The target was a phosphodiester glycosidase domain-containing protein from the Terrabacteria group.

Target sequence: MSRFAPATPLLLSLLLTSCSPAQGVRVERITGGGMLYTVATVDPARDQLTLHWLNPATGKPYSSFAQLGSRLGKQGKKLLFATNSGIYMPGPKPLGLHVEGGKTLVGLNNAGKGGGNFALLPNGVFWLRGKKAGVTETQAYRKLGLAPDYATQSGPLLVANGKLHPDFNKSGTSFKVRSGVGVCGGGKVRFAISAGPVNFYSFATFFRDTLGCPDALYLDGSISAYATPDTDTQFTEFAGIWAVTAR

Starting minibinder sequence: MYTEEEIARKKEQFIEEFESALEKSREAKIEVARKMQSFLEELIKNGQYTPEQAAELWPALVREIKERFGLNR

The predicted pose of the binder on its target:
């Protein structure tokens, strides 16, 4: 942190974080509701968070964290964290809104019918614009007229304005390893993936109550995954991939 | 409760099932992954593994599959 030796009486809390978490993202294990989660915390005002689908060199989907990381590495970017993005179909292709660098590659799916978890309304959009991030319900997003830098549509919404999705209940019987994204205190973005199967109620309350995220969106990867420099849990191909890089 | 030998046998069974699924479909691979995750859930629920131990086991299984079948790219 300090660039010089001269002013370092640094007994103090310089060591609060054990000094060397991932540069530009903090990845940590957090317990909530009796389950362990991997949580990546990203500051959209400071960190490089981007969305990827098609490799411009080949015109084909990256499909994997490893392929994306290799491409980004050739551009001088170190991949610090990656995870699956929103809902998708074979190809693999995003099923709903997908925006990269201000360019809409797949349009907003505003029919509310997409099958599976996406059809469990309300669903929504995770978006980045400038130094800000948001998770916004699909119809509300459409009314905003926002031109985001990056966006993915997915569903269901987990938390909206501090309230859980209306169809979630504590006794829900669908248990899966789940991943999602929240916009949390201080405008921080938090990605979370459960270490084991959870229902939607437990997952949504993890975002709202443990992570402090008033808005959160389910990222349905079928077999959700993440990667760091030390770990890659990807088992199946993805369409969109969220990546945090340094440099 | 599973013995260590039974856990090892389950891991090899999942790897063999994944090998079979490679020739079939993405859906077949997803089904193997879901069986593996259900087994990890059983280990947590029966007290044999903490969530932390299960969280380390999953990446190790994925790495073994990728190395064995050349899926590291």
């Amino acid at each position: 942190m300090s660039r010089f030796a001269p002013a370092t009486p640094l007994l103090l809390s310089l060591l609060l974080t054990s000094c060397s978490p991932a540069q530009g993202v903090r990845v940590e294990r957090i317990t909530g509701g009796g389950m362990l989660y991997t949580v990546a915390t990203v500051d959209p005002a400071r960190d490089q968070l981007t969305l990827h689908w098609l490799n411009p060199a080949t015109g084909k989907p990256y499909s994997s964290f490893a392929q994306l990381g290799s491409r980004l590495g050739k551009q001088g970017k170190k991949l610090l964290f990656a995870t699956n993005s929103g809902i998708y179909m074979p190809g693999p292709k995003p099923l709903g809104l997908h925006v990269e660098g201000g360019k809409t590659l797949v349009g907003l799916n505003n029919a509310g019918k997409g099958g599976g978890n996406f059809a469990l309304l309300p669903n929504g959009v995770f978006w980045l614009r400038g130094k800000k991030a948001g998770v916004t319900e699909t119809q509300a997003y459409r009314k905003l007229g926002l031109a985001p830098d990056y966006a993915t549509q997915s569903g269901p919404l987990l938390v909206a304005n501090g309230k859980l999705h209306p169809d979630f209940n504590k006794s829900g019987t669908s248990f899966k390893v789940r991943s999602g994204v929240g916009v949390c205190g201080g405008g921080k973005v938090r990605f979370a993936i459960s270490a084991g199967p959870v229902n939607f109620y437990s997952f949504a309350t993890f975002f709202r109550d443990t992570l402090g995220c008033p808005d959160a969106l389910y990222l349905d990867g079928s077999i959700s995954a993440y990667a760091t420099p030390d770990t890659d849990t990807q088992f199946t191909e993805f369409a969109g991939i969220w990546a945090v890089t340094a440099r | 409760m599973y013995t260590e030998e039974e856990i090892a046998r389950k891991k090899e069974q999942f790897i063999e099932e994944f090998e079979s699924a490679l020739e079939k479909s993405r859906e077949a691979k997803i089904e193997v992954a879901r069986k593996m995750q259900s087994f990890l859930e059983e280990l947590i629920k029966n007290g044999q593994y903490t969530p932390e131990q299960a969280a380390e086991l999953w990446p190790a299984l994925v790495r073994e599959i990728k190395e064995r079948f050349g899926l590291n790219r």

All structures and effects on binding were computed by a prediction model, and none was measured.

The first variant carried N72F, at a binder loop position that had no steady contact with the target. Predicted affinity was essentially unchanged, and the starting design remained the parent sequence. The new ring lay against target S64 and the stretch from Q234 to E237, while binder K66 lost its hydrogen bond to the target Q234 backbone, so gain and loss may have cancelled.

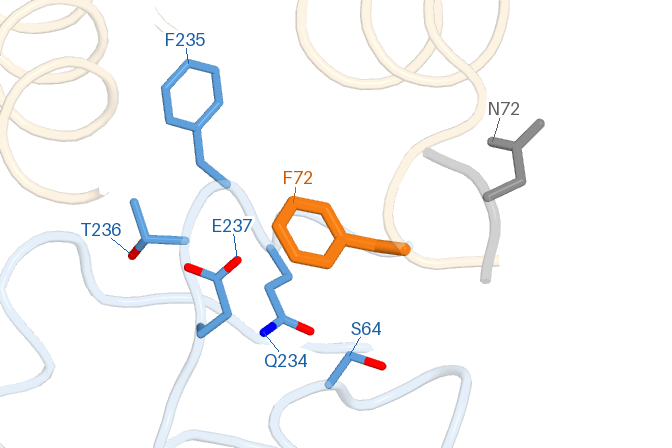
N72F is shown with target S64 and Q234 to E237, with the old side chain in gray, the new one in orange and target residues in blue. The close-ups each come from a single predicted structure, whose polar contacts are dashed; the text follows the consensus of the predictions, so the two can differ.

E52M replaced a glutamate in the binder's third helix that rested against target L36. Predicted binding was much stronger, and this variant became the parent sequence. The binder shifted, and the methionine met both M35 and L36 of the target. A flexible nonpolar side chain probably suited this hydrophobic pair better than a carboxylate, which is costly to remove from water.

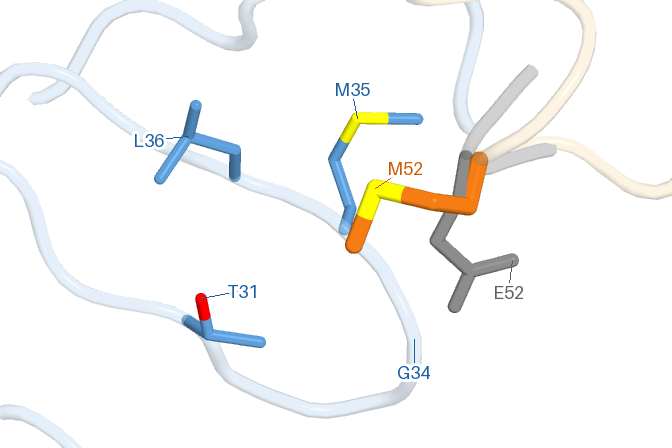
E52M is shown near target G34, M35 and L36, with the old binder laid onto the new pose.

N46K altered a residue in the second helix that made no lasting contact with the target. The variant was about as likely to bind, by the model, and was not kept. The lysine found no partner either.

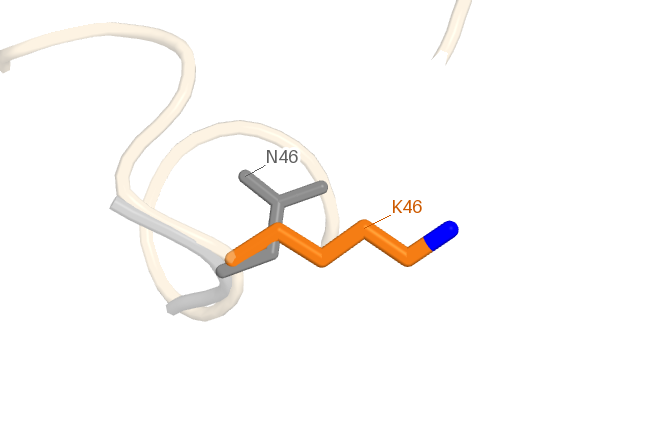
N46K is shown with no target residue near enough to draw.

I30V/L40I changed two residues of the second helix, which touched target T236 and P197 respectively. Predicted affinity fell sharply, and the pair was dropped. Both contacts survived and V30 also reached target I223, but binder R34 and Q37 lost their hydrogen bonds to target S222 and the V177 backbone. Small changes in shape may have unsettled the helix, though neither substitution could be blamed individually.

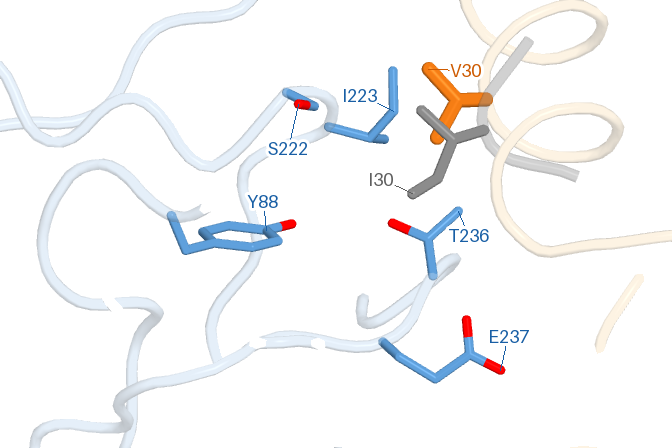
I30V is shown with target Y88, S222, I223, T236 and E237.

M52N exchanged the methionine lying on target M35 and L36 for asparagine. This was a far poorer predicted binder, so M52 stayed. The short polar side chain only grazed target G34 and L36. Together with the earlier glutamate, it suggested that this site favored nonpolar bulk, and that merely removing the charge was not enough.

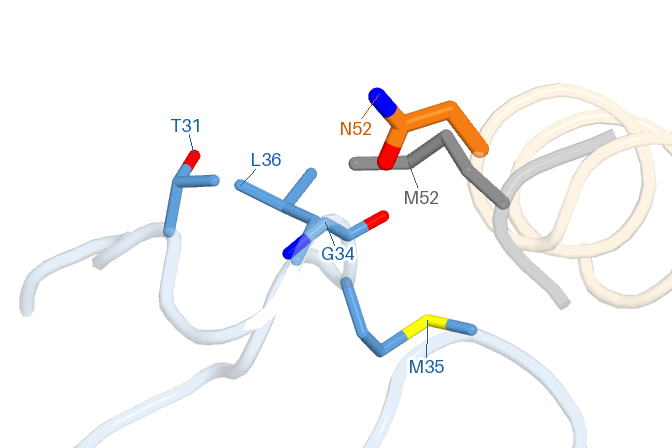
M52N is shown beside target G34, M35 and L36.

F14L/E16Q involved two positions in the first helix, neither in steady contact with the target. Predicted affinity rose, and both substitutions joined E52M in the parent sequence. The new residues also stayed off the target, and binder K66 ceased to touch target F235, so the contacts did not explain the gain or show which substitution produced it.

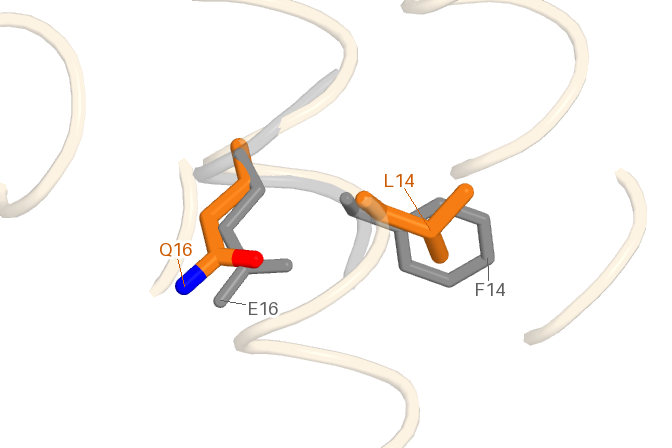
F14L/E16Q is shown with no target residue close enough to draw.

W58F/K66R changed two residues in the third helix. W58 had lain against target V177, I223 and F235, while K66 formed a salt bridge with target D232 and a hydrogen bond to the Q234 backbone. The variant was much less likely to bind, by the model, and was discarded. R66 kept those polar links and added others, but the smaller F58 did not reach target F235, and binder F18 lost it too. Poorer burial of F235 was a plausible cause, although the substitutions were not tested separately.

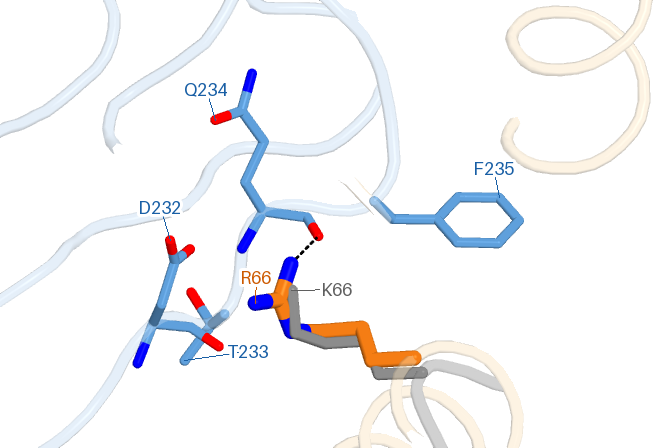
K66R is shown with target D232, T233, Q234 and F235.

I44E put a charge in the second helix where isoleucine had touched target F175 and P197. Predicted binding was weaker, and I44 was retained. The glutamate made no steady contact and the binder shifted, probably because those nonpolar rings offered a carboxylate nothing to pair with.

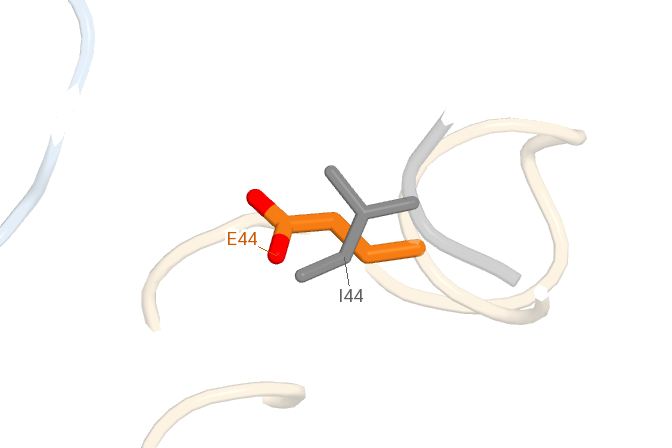
I44E is shown with the old binder laid onto the new pose and no target residue close enough to draw.

R34W replaced the arginine in the second helix that hydrogen-bonded to target S222. Predicted affinity fell, leaving the parent sequence as it was. Tryptophan lay against target K176, S222 and I223 and bonded to the S222 backbone, while binder R26 lost target P92 and binder E41 lost its polar links. The bulky ring may have gained its contacts at the expense of the surrounding fit.

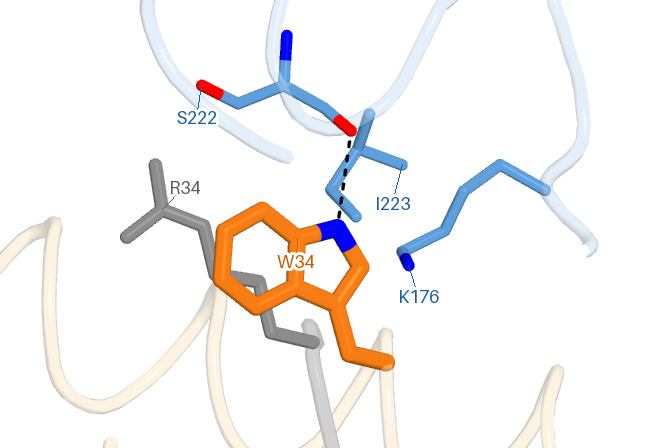
R34W is shown among target K176, S222 and I223.

E41T removed a glutamate in the second helix that touched target F175, bonded to its backbone and formed a salt bridge with target K176. Predicted binding held roughly level, and the substitution was not adopted. Threonine kept only the packing against F175, while binder K45 gained a hydrogen bond to the target T173 backbone. The salt bridge therefore seemed dispensable, or at least replaceable.

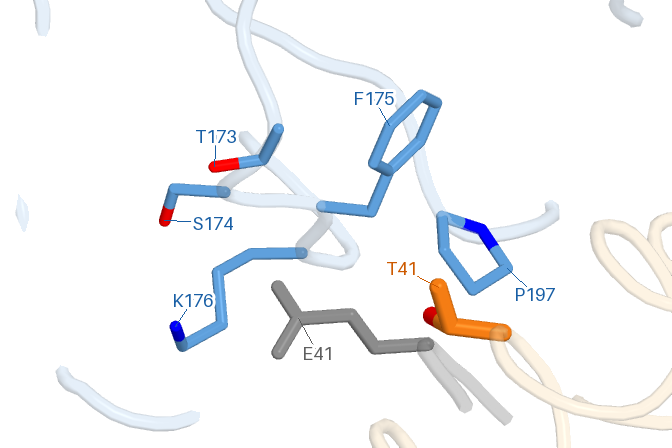
E41T is shown with target T173 to K176 and P197.

E41Y placed an aromatic ring at the same position, where glutamate engaged target F175 and K176. The result was a poorer predicted binder and was set aside. Tyrosine still touched F175, but binder K45 lost its contact with target T173, and binder R34 sat near the like charge of target K176. Since threonine had been tolerated, bulk was a likelier cause than the missing salt bridge alone.

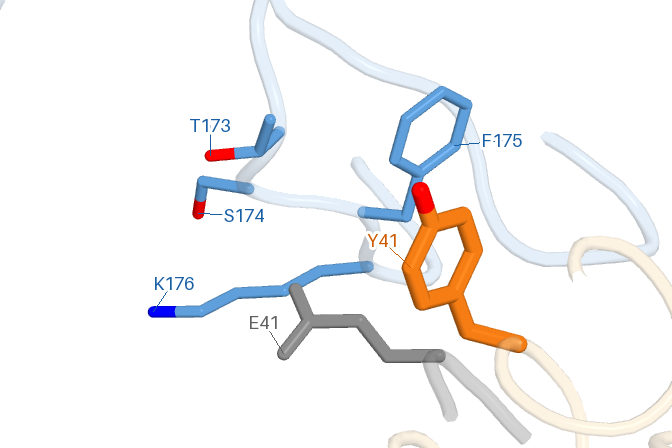
E41Y is shown with target T173, S174, F175 and K176.

I30V/L71F altered the isoleucine resting on target T236 and a loop leucine that only brushed target F235. Predicted binding was far weaker, and neither substitution was kept. V30 again touched target I223 and T236, F71 had no steady contact, and binder R26 moved from target P92 to Y88. This variant alone could not show which substitution did the harm.

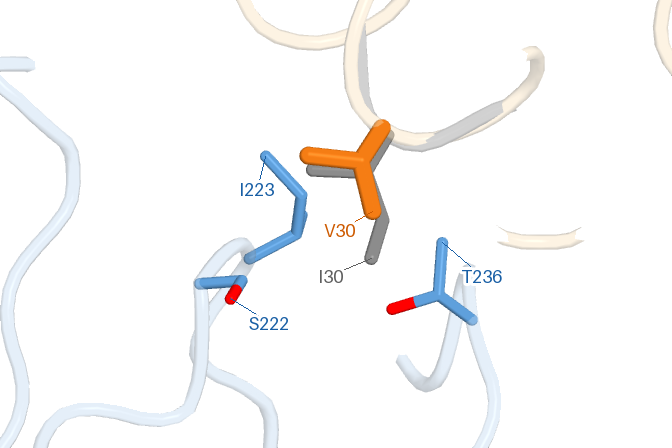
I30V is shown near target S222, I223 and T236, with the old binder laid onto the new pose.

L71F alone replaced that leucine at the edge of target F235. Predicted affinity again fell steeply, so L71 stayed. Here the ring met target Q234 and F235, but the binder shifted, taking its F18 off F235 and breaking the bond from its R34 to target S222. The larger side chain apparently disturbed the overall fit, and could have accounted for the preceding loss without I30V.

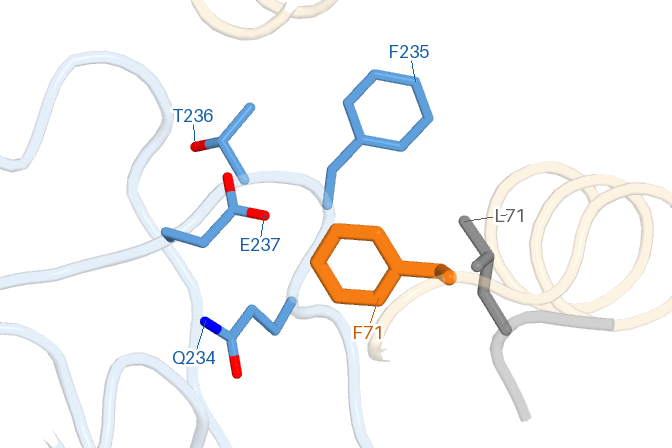
L71F is shown beside target Q234, F235, T236 and E237.

A55L enlarged an alanine in the third helix that sat against target M35 and A195. By the model, the variant was far less likely to bind, and it was rejected. Leucine touched target R29, L36 and A195 in a shifted pose, and binder R34 lost its bond to target S222. The extra volume probably did not fit where the helix ran close to the target.

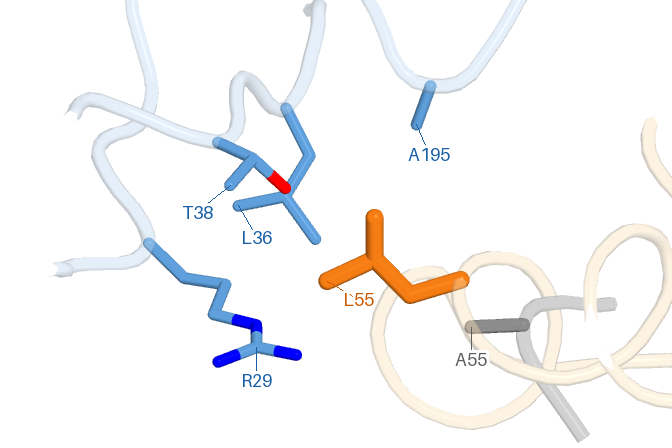
A55L is shown with target R29, L36, T38 and A195, with the old binder laid onto the new pose.

E19L/A55V changed a glutamate in the first helix with no steady target contact, along with the same alanine on target M35 and A195. This was a much poorer predicted binder and was not carried forward. L19 stayed off the target, V55 touched only A195, and the binder moved again. Crowding at position 55 would fit both variants, though a contribution from E19L could not be excluded.

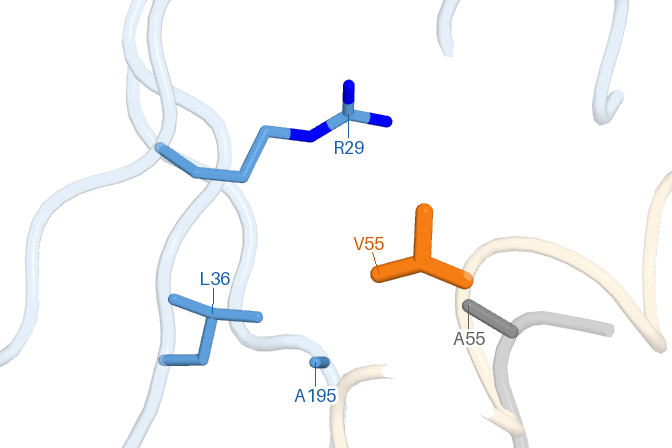
A55V is shown near target R29, L36 and A195, with the old binder laid onto the new pose.

P59Q replaced a proline in the third helix that lightly touched target A195. Predicted binding was stronger, and the substitution entered the parent sequence. Glutamine made the same marginal contact, so no new interaction explained the gain. Proline lacks the backbone hydrogen that helices use for bonding, and its removal may have let this helix sit more regularly.

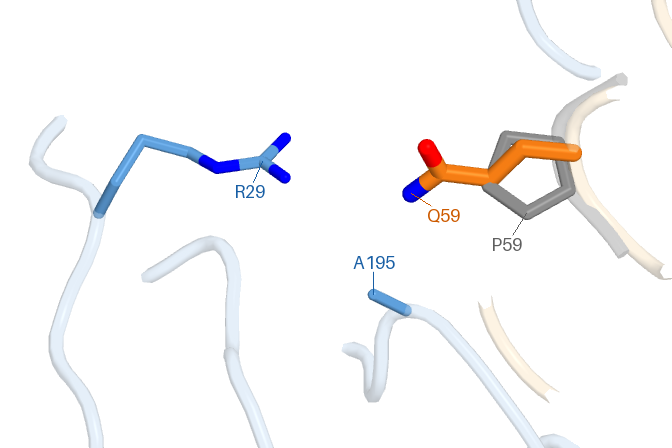
P59Q is shown with target R29 and A195.

E27K/A33E changed two residues in the second helix: E27 skimmed target P90, and A33 nestled against target I223 and F235. Predicted affinity fell a long way, and the parent sequence was retained. K27 made no steady contact, while E33 pressed on target S222, I223 and F235, and binder F18 and W58 lost F235 and I223 respectively. A charge in this hydrophobic cluster was the likely cause, although A33E was not isolated.

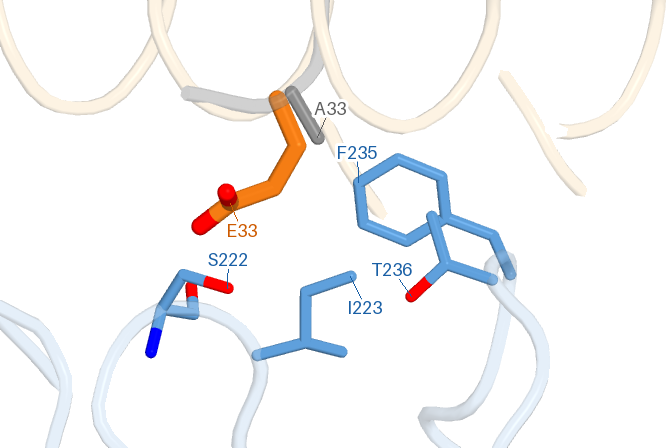
A33E is shown among target S222, I223, F235 and T236.

The best design overall carried F14L/E16Q/E52M/P59Q and was a far better predicted binder than the starting design, with a confidently modelled interface.

Final sequence: MYTEEEIARKKEQLIQEFESALEKSREAKIEVARKMQSFLEELIKNGQYTPMQAAELWQALVREIKERFGLNR

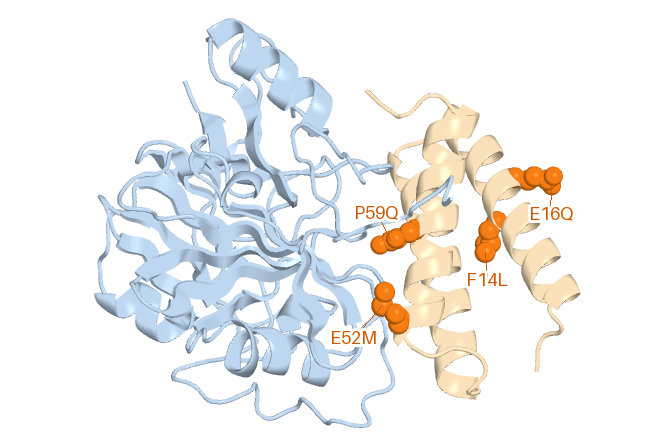
The final complex is shown with the target in pale blue, the binder in pale orange and the F14L/E16Q/E52M/P59Q side chains as orange spheres.

The predictions favored nonpolar cover for three areas of the target. Target F235 was surrounded by binder F18, A33, M36, W58, V62 and I65, with A33 and W58 also covering target I223. Target P197 was met by binder L40, I44 and A54, with I44 also on target F175. Target M35 and L36 were best served by methionine at binder position 52, beside a small alanine at 55. Around these areas, binder K29 and K66 formed salt bridges with target E237 and D232, and binder R34 and Q37 hydrogen-bonded to target S222 and V177. Binder position 41 accepted glutamate or threonine, position 59 did better with glutamine than proline, and F14L/E16Q helped as a pair without touching the target.

The predictions disfavored polar or acidic residues at binder position 52, an acid at 44 and probably at 33, added bulk at 55, and the aromatic rings tried at 34, 41 and 71. Shrinking I30 or W58 remained suspect but was only tested alongside other substitutions. A larger side chain often gained contacts of its own without raising predicted affinity, so the model appeared to favor residues that left the rest of the interface in place.